# A nanobody against a carrier domain-containing protein from Idiomarinaceae

The starting design is a nanobody (VHH) modelled against a helical face and neighbouring loop of a carrier domain-containing protein from Idiomarinaceae. All structures and outcomes here are computed predictions, and none has been checked by experiment.

Target sequence: MTIREHQLEQMIRDVMDEVAAETGRETLNQIDSQTLLAESGLDSLGLAIVMARLETRLGFDPFARTSDAQFPRTFSELVALYRRQL

Starting design: EVQLVESGGGVVQPGRSLRLSCAASGFSISSYVMHWVRQAPGKGLEWIGNIKRSGTTLYNPSLKSLVTISRDDSTNTLYLQMNSLRAEDTAIYYCARERDYDERPGFYGFYWGKGTLVTVSS

Residues are numbered sequentially along each chain, not by an antibody scheme, and every change is in the binder.

From the CDR3 loop, Tyr108 lies against target Thr23, Leu45 and Ile49, Phe110 against target Ile49, and Glu98 against target Ala52. Framework Trp47 covers target Ser44, Leu45, Ala48 and Phe71. In CDR2, Lys52 forms salt bridges with target Glu55 and Asp61, while Leu58 sits among target Met51, Phe63, Ala69, Gln70 and Phe71.

## CDR3 and the start of CDR2

Phe110Leu gives a better predicted binder than the start. Both side chains rest on target Ile49, but with leucine, binder Val33 reaches target Ala52, binder Val37 reaches target Leu45, and binder Tyr108 hydrogen-bonds to target Asp43. The smaller hydrophobic residue may let the surfaces settle closer together. This candidate becomes the running best.

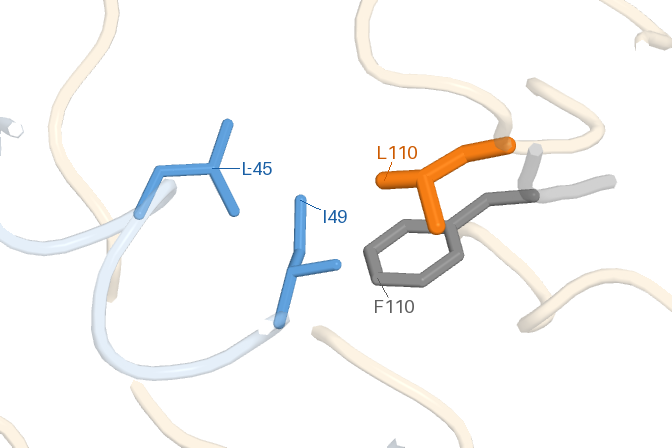
Phe110Leu beside target Leu45 and Ile49, with the old side chain gray, the new one orange and the target's residues blue. Dashes in these pictures mark polar contacts in a single prediction; the text counts only contacts that most of the models share.

Lys52Gly makes no appreciable difference to the prediction and is not kept. In the running best, this CDR2 lysine leans on target Asp61 without the salt bridges it had at the start, and glycine only grazes target Glu55. The lysine seems to offer little net benefit in this setting.

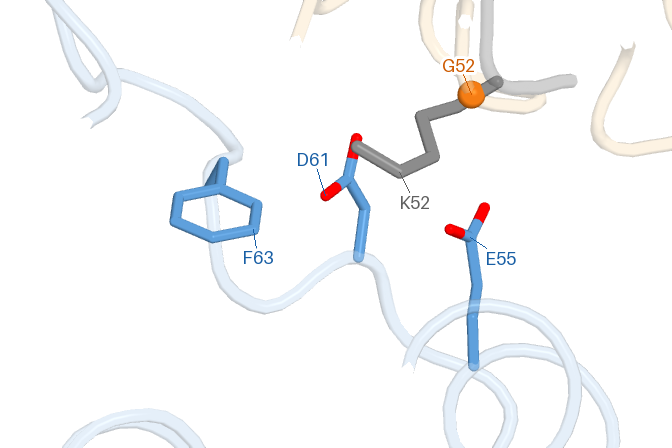
Lys52Gly with target Glu55, Asp61 and Phe63.

With Tyr101Glu, the candidate comes out about level with the running best. The CDR3 tyrosine has no consistent partner, whereas glutamate forms a salt bridge with target Arg57. An exposed charge pair competes with water, which may explain why it adds so little. Tyrosine stays.

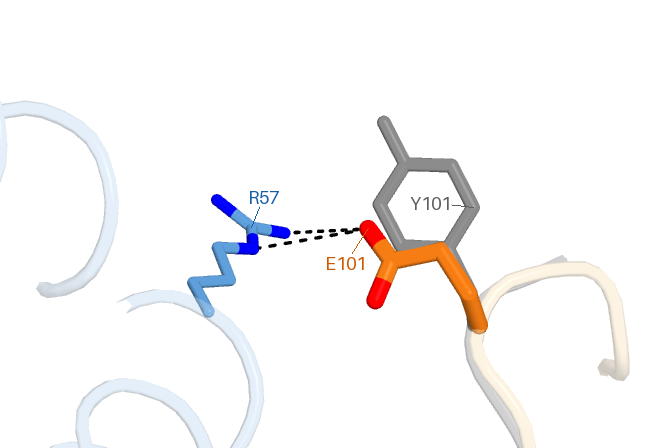
Tyr101Glu with target Arg57.

Arg99Gly is expected to neither help nor hurt, and is set aside. The CDR3 arginine pairs with target Glu22 but also lies near the positive target Arg53. Glycine removes both relationships, while binder Arg104 moves against target Arg53 and near target Arg57. The electrostatic gains and losses may roughly cancel.

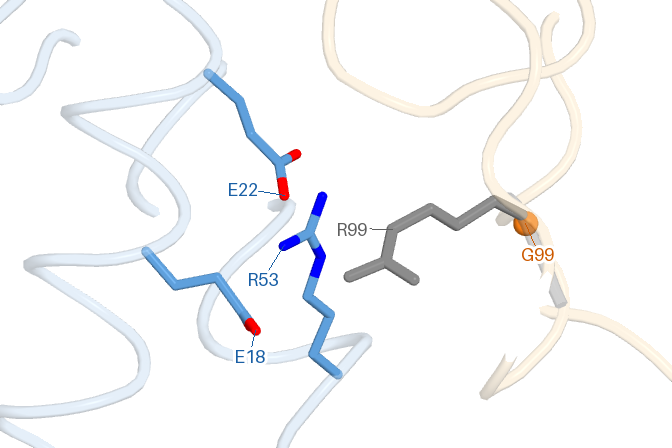
Arg99Gly with target Glu18, Glu22 and Arg53.

## The CDR2 strand and the CDR3 loop

Thr57Met + Leu58Phe + Tyr108Asn is a far poorer predicted binder and is dropped. Asn108 retains only target Thr23, giving up the tyrosine's contacts with target Leu45, Gly46 and Ile49 and its hydrogen bond to target Asp43. Phe58 occupies much the same patch as leucine, and Met57 loses a faint contact with target Ala69. Replacing a large ring with a short polar group over a hydrophobic surface is a plausible cost, though the three changes cannot be separated here.

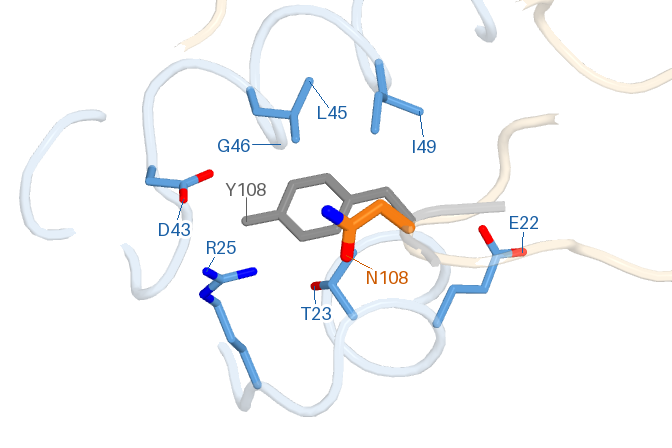
Tyr108Asn with target residues including Thr23, Asp43, Leu45, Gly46 and Ile49.

Tyr59Val leaves predicted binding much as it is. Tyrosine at this end of CDR2 only brushes target Phe71, and valine makes no lasting contact. Binder Lys64 loses its salt bridge to target Asp68 and its hydrogen bond to the backbone of target Ala69, which suggests that those links carry little weight. The running best stands.

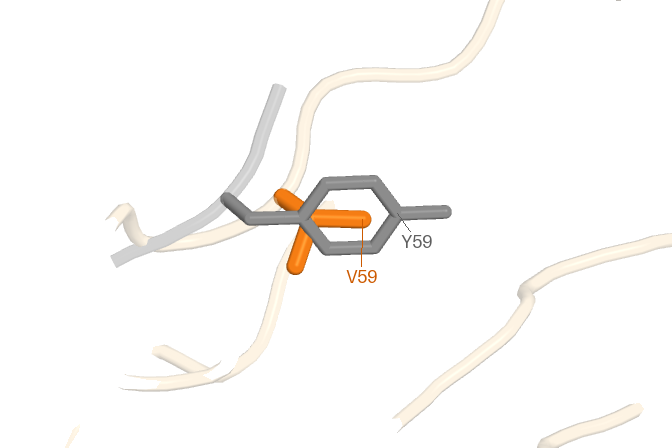
Tyr59Val, with no target residue near enough to be drawn.

Together, Thr57Pro + Tyr101Glu + Arg104Gln are expected to help, and all three enter the running best. In CDR3, Glu101 pairs with target Arg57, and Gln104 gives up the arginine's contact with target Glu22. In CDR2, Pro57 skims target Ala69 as threonine does, while binder Arg53 gains a salt bridge to target Glu55. Because Tyr101Glu alone is neutral, the benefit probably needs at least one of the other changes. Proline may steady CDR2, or a less positive CDR3 may better suit the target's arginines.

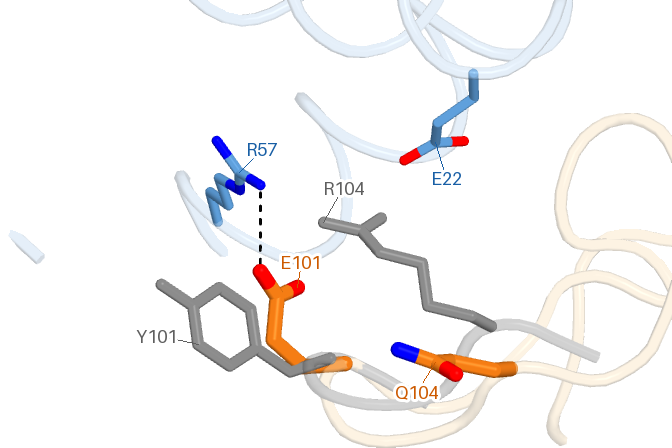
Tyr101Glu and Arg104Gln with target Glu22 and Arg57.

Glu98Leu yields a poorer predicted binder, so glutamate remains. Either residue at this CDR3 position touches target Ala52, and the differences lie elsewhere. Binder Arg53 loses a hydrogen bond to target Thr56, binder Thr56 leaves target Phe63, and binder Arg99 parts from target Glu22. Binder Trp47 does gain a backbone hydrogen bond to target Ser44, but the pattern suggests an unfavorable shift in how the nanobody sits.

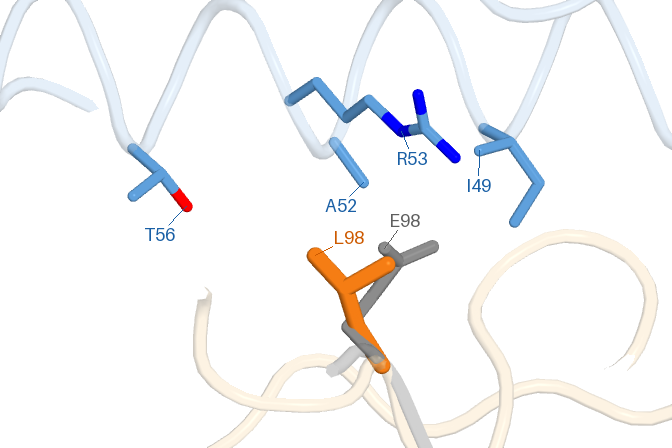
Glu98Leu with target Ile49, Ala52, Arg53 and Thr56.

Leu58Tyr is expected to hurt badly and is rejected. Leucine spans target Met51, Phe63, Ala69, Gln70 and Phe71. Tyrosine keeps only target Phe63, adding a hydrogen bond to its backbone, and nearby binder Ser54 loses its hydrogen bond to target Asp61. The longer, polar-tipped ring probably cannot fit this largely hydrophobic patch and displaces its neighbours.

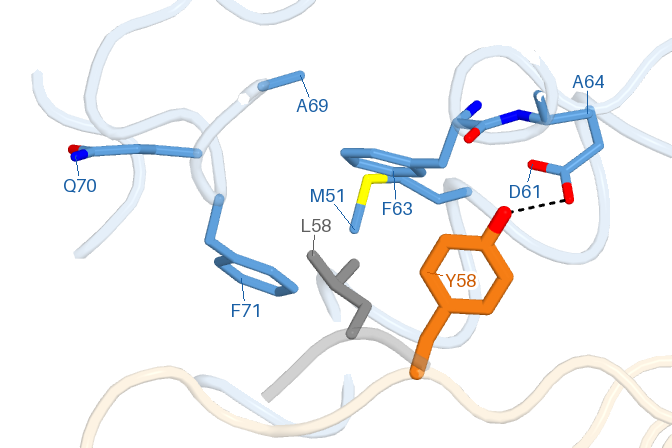
Leu58Tyr with target residues including Met51, Phe63, Ala69, Gln70 and Phe71.

## The CDR2 turn and CDR3 along the helices

Lys52Gly, applied to the present running best, produces a far better predicted binder and is carried forward. Lysine lies against target Asp61 and Phe63, whereas glycine has only glancing contact with target Glu55 and Asp61. The gains appear around it: binder Arg53 adds hydrogen bonds with target Glu55 that use each residue's backbone, and binder Val33 also reaches that glutamate. Hydrogen bonds to target Thr56 and Asp43 are lost. Removing the long side chain plausibly lets CDR2 lie closer. Since the same change is neutral earlier, its value appears to depend on one or more of Pro57, Glu101 and Gln104 in the binder.

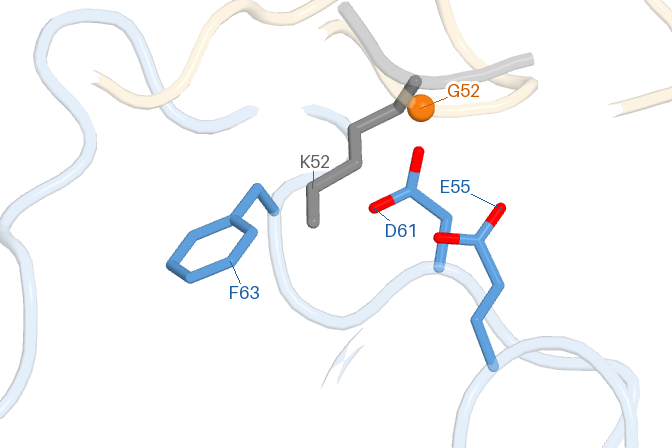
Lys52Gly beside target Glu55, Asp61 and Phe63.

The Arg99Lys candidate is on a par with the running best and does not replace it. Lysine loses the salt bridge to target Glu22 and stays near target Arg53, but it is no longer close to target Arg57. As with glycine here, attraction and repulsion seem to diminish together.

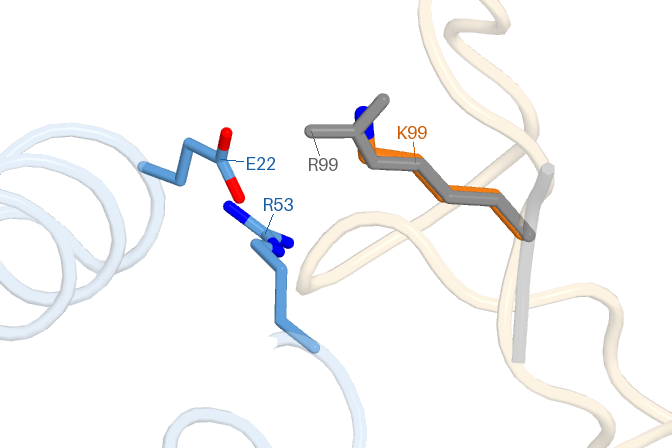
Arg99Lys with target Glu22 and Arg53.

Arg53Pro + Arg99Leu + Tyr108His is expected to hurt a great deal and is discarded. Pro53 loses the binder arginine's salt bridge to target Glu55 and its hydrogen bonds with target Glu55 and Asp61; proline has neither a charge nor a backbone NH to offer. Leu99 finds no stable partner, and His108 keeps target Thr23 but leaves target Leu45 and Ile49. Position 99 tolerates other changes, so the binder's losses at 53 and 108 are the likelier causes, though neither is isolated.

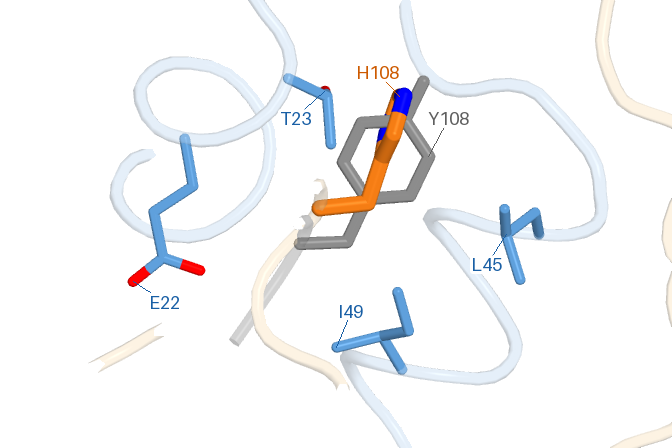
Tyr108His with target Glu22, Thr23, Leu45 and Ile49.

Glu98Leu, now in the Gly52 background, makes a far poorer predicted binder and is not adopted. Leucine keeps the contact with target Ala52 and adds one with target Arg53, so the contacts do not explain the drop. One possibility is that a negative charge suits this spot near the target's arginines even without a direct salt bridge.

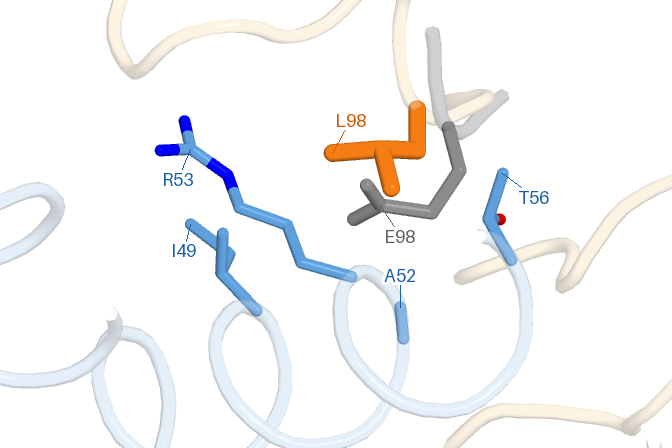
Glu98Leu beside target Ile49, Ala52, Arg53 and Thr56.

Glu101Gln has essentially no predicted effect, and glutamate is retained. The neutral amide gives up the salt bridge to target Arg57 and only skirts target Thr56 and Arg57. This agrees with Tyr101Glu alone: the charge pair forms in the model but appears dispensable.

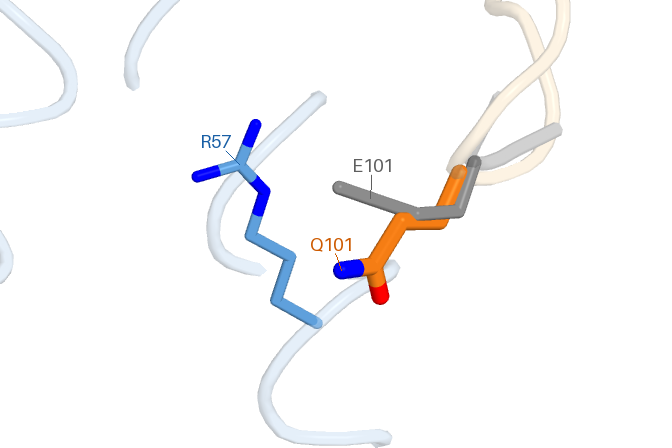
Glu101Gln with target Thr56 and Arg57.

After Tyr108Met, predicted binding holds about steady, and the running best is unchanged. Methionine covers target Thr23, Leu45 and Ile49 just as tyrosine does. Asparagine and histidine, each tried alongside other changes, reach only target Thr23. The position therefore seems to need hydrophobic reach more than an aromatic ring.

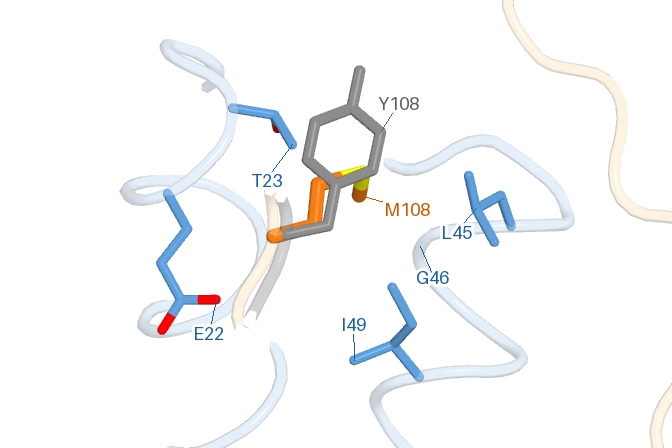
Tyr108Met with target Glu22, Thr23, Leu45, Gly46 and Ile49.

## CDR2 against the target's loop

Gly55Tyr is expected to hurt and is left out. Glycine sits at the edge of target Asp61, while tyrosine finds nothing to hold, and neighbouring binder Ser54 stops resting against that aspartate. Glycine allows backbone angles that other residues resist, so the bulky replacement may distort the CDR2 turn.

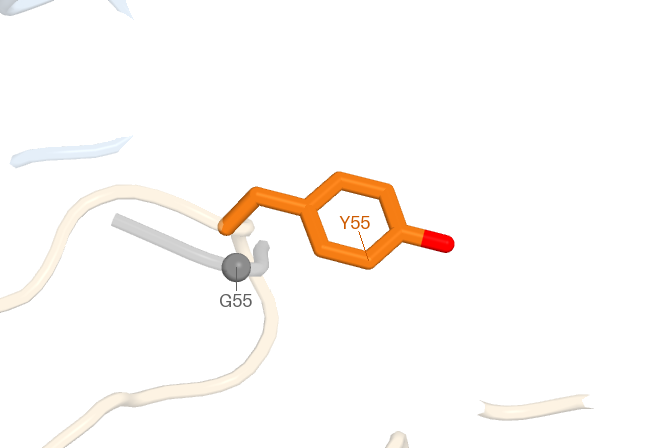
Gly55Tyr, with no target residue close enough to appear.

A poorer predicted binder results from Leu58Ile, so leucine stays. Isoleucine still meets target Phe63, Ala69, Gln70 and Phe71 but misses target Met51. The two side chains are the same size, and branching nearer the backbone probably leaves part of the patch unfilled.

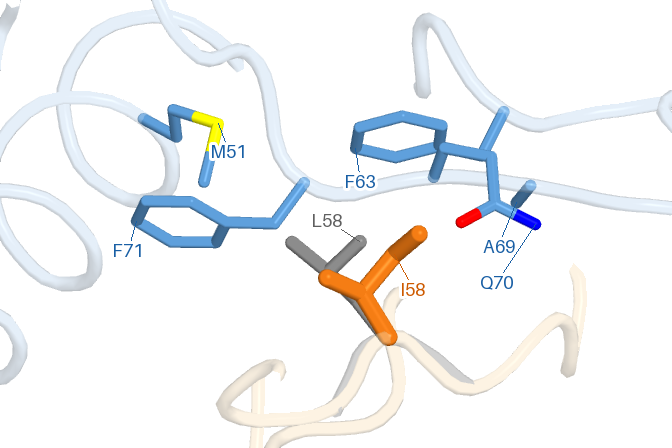
Leu58Ile with target Met51, Phe63, Ala69, Gln70 and Phe71.

Thr56Val is about neutral in the prediction and is not taken up. Valine preserves the packing against target Phe63 but loses the threonine's hydrogen bond to that residue's backbone and its contact with target Thr66. The small branched shape they share seems to matter more than the hydroxyl.

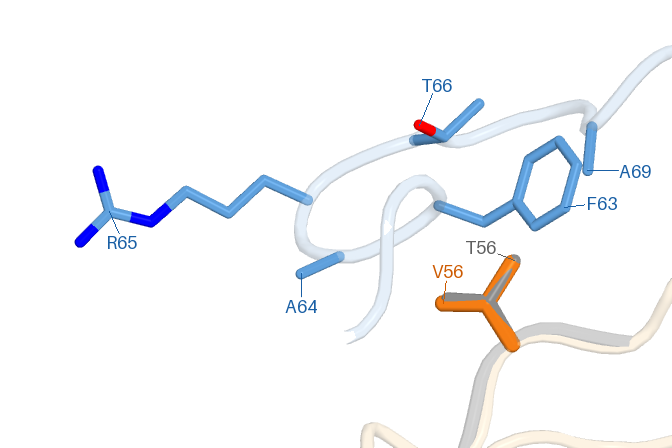
Thr56Val with target Phe63, Ala64, Arg65, Thr66 and Ala69.

The candidate with Pro57Met is a far poorer predicted binder, and proline is kept. Neither residue does more than graze target Ala69. With methionine, however, binder Arg53 and Ser54 lose their backbone hydrogen bonds to target Asp61, and binder Val33 leaves target Glu55. Proline likely acts indirectly, holding CDR2 in a shape that presents its backbone to the target.

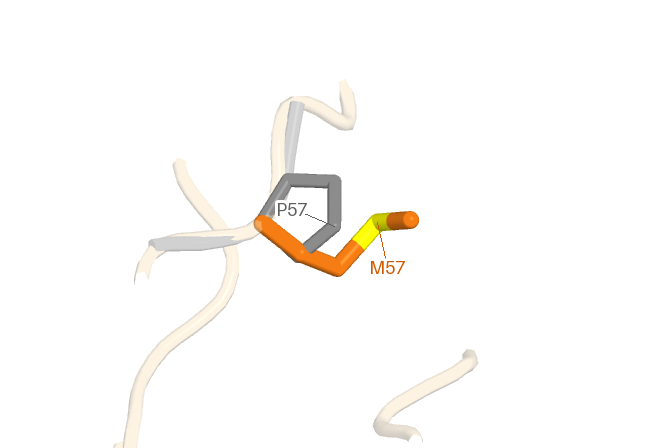
Pro57Met, with no target residue within drawing range.

## The whole interface

The best design overall carries Lys52Gly + Thr57Pro + Tyr101Glu + Arg104Gln + Phe110Leu. It is a far better predicted binder than the start, and its interface is modelled with confidence.

Final design: EVQLVESGGGVVQPGRSLRLSCAASGFSISSYVMHWVRQAPGKGLEWIGNIGRSGTPLYNPSLKSLVTISRDDSTNTLYLQMNSLRAEDTAIYYCARERDEDEQPGFYGLYWGKGTLVTVSS

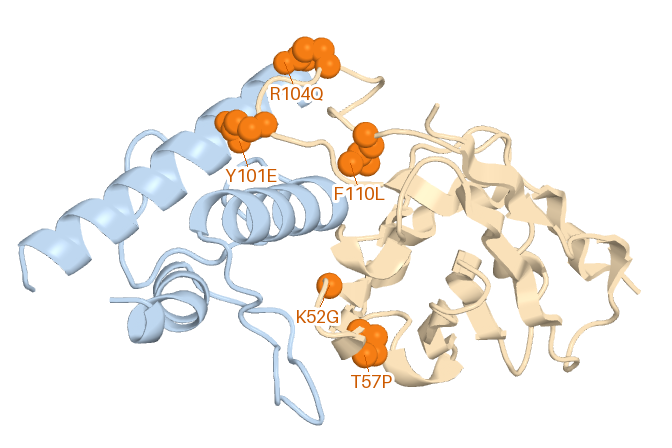
The final complex, with the target pale blue, the binder pale orange and the side chains that differ from the start as orange spheres.

The predictions favor a binder that covers the target's hydrophobic surface with closely fitting side chains. Leucine at binder position 58 suits the patch around target Met51, Phe63 and Phe71. Leucine is preferred to phenylalanine at 110, and either tyrosine or methionine at 108 reaches target Leu45 and Ile49. Framework Val37, Leu45 and Trp47 complete this surface, although no candidate varies them.

They also favor a CDR2 whose backbone can meet target Glu55 and Asp61. In the binder, that means glycine at 52 in a design that also carries Pro57, Glu101 and Gln104, glycine at 55, and a small branched residue at 56, with Arg53 and Ser54 supplying the polar contacts. In CDR3, glutamate is preferred at 98, whereas the salt bridges from 99 and 101 appear optional.

The binder changes to avoid, on these predictions, are tyrosine or isoleucine at 58, leucine at 98, tyrosine at 55 and methionine in place of Pro57. Proline at 53 and asparagine or histidine at 108 are also suspect, though that evidence comes only from combined changes.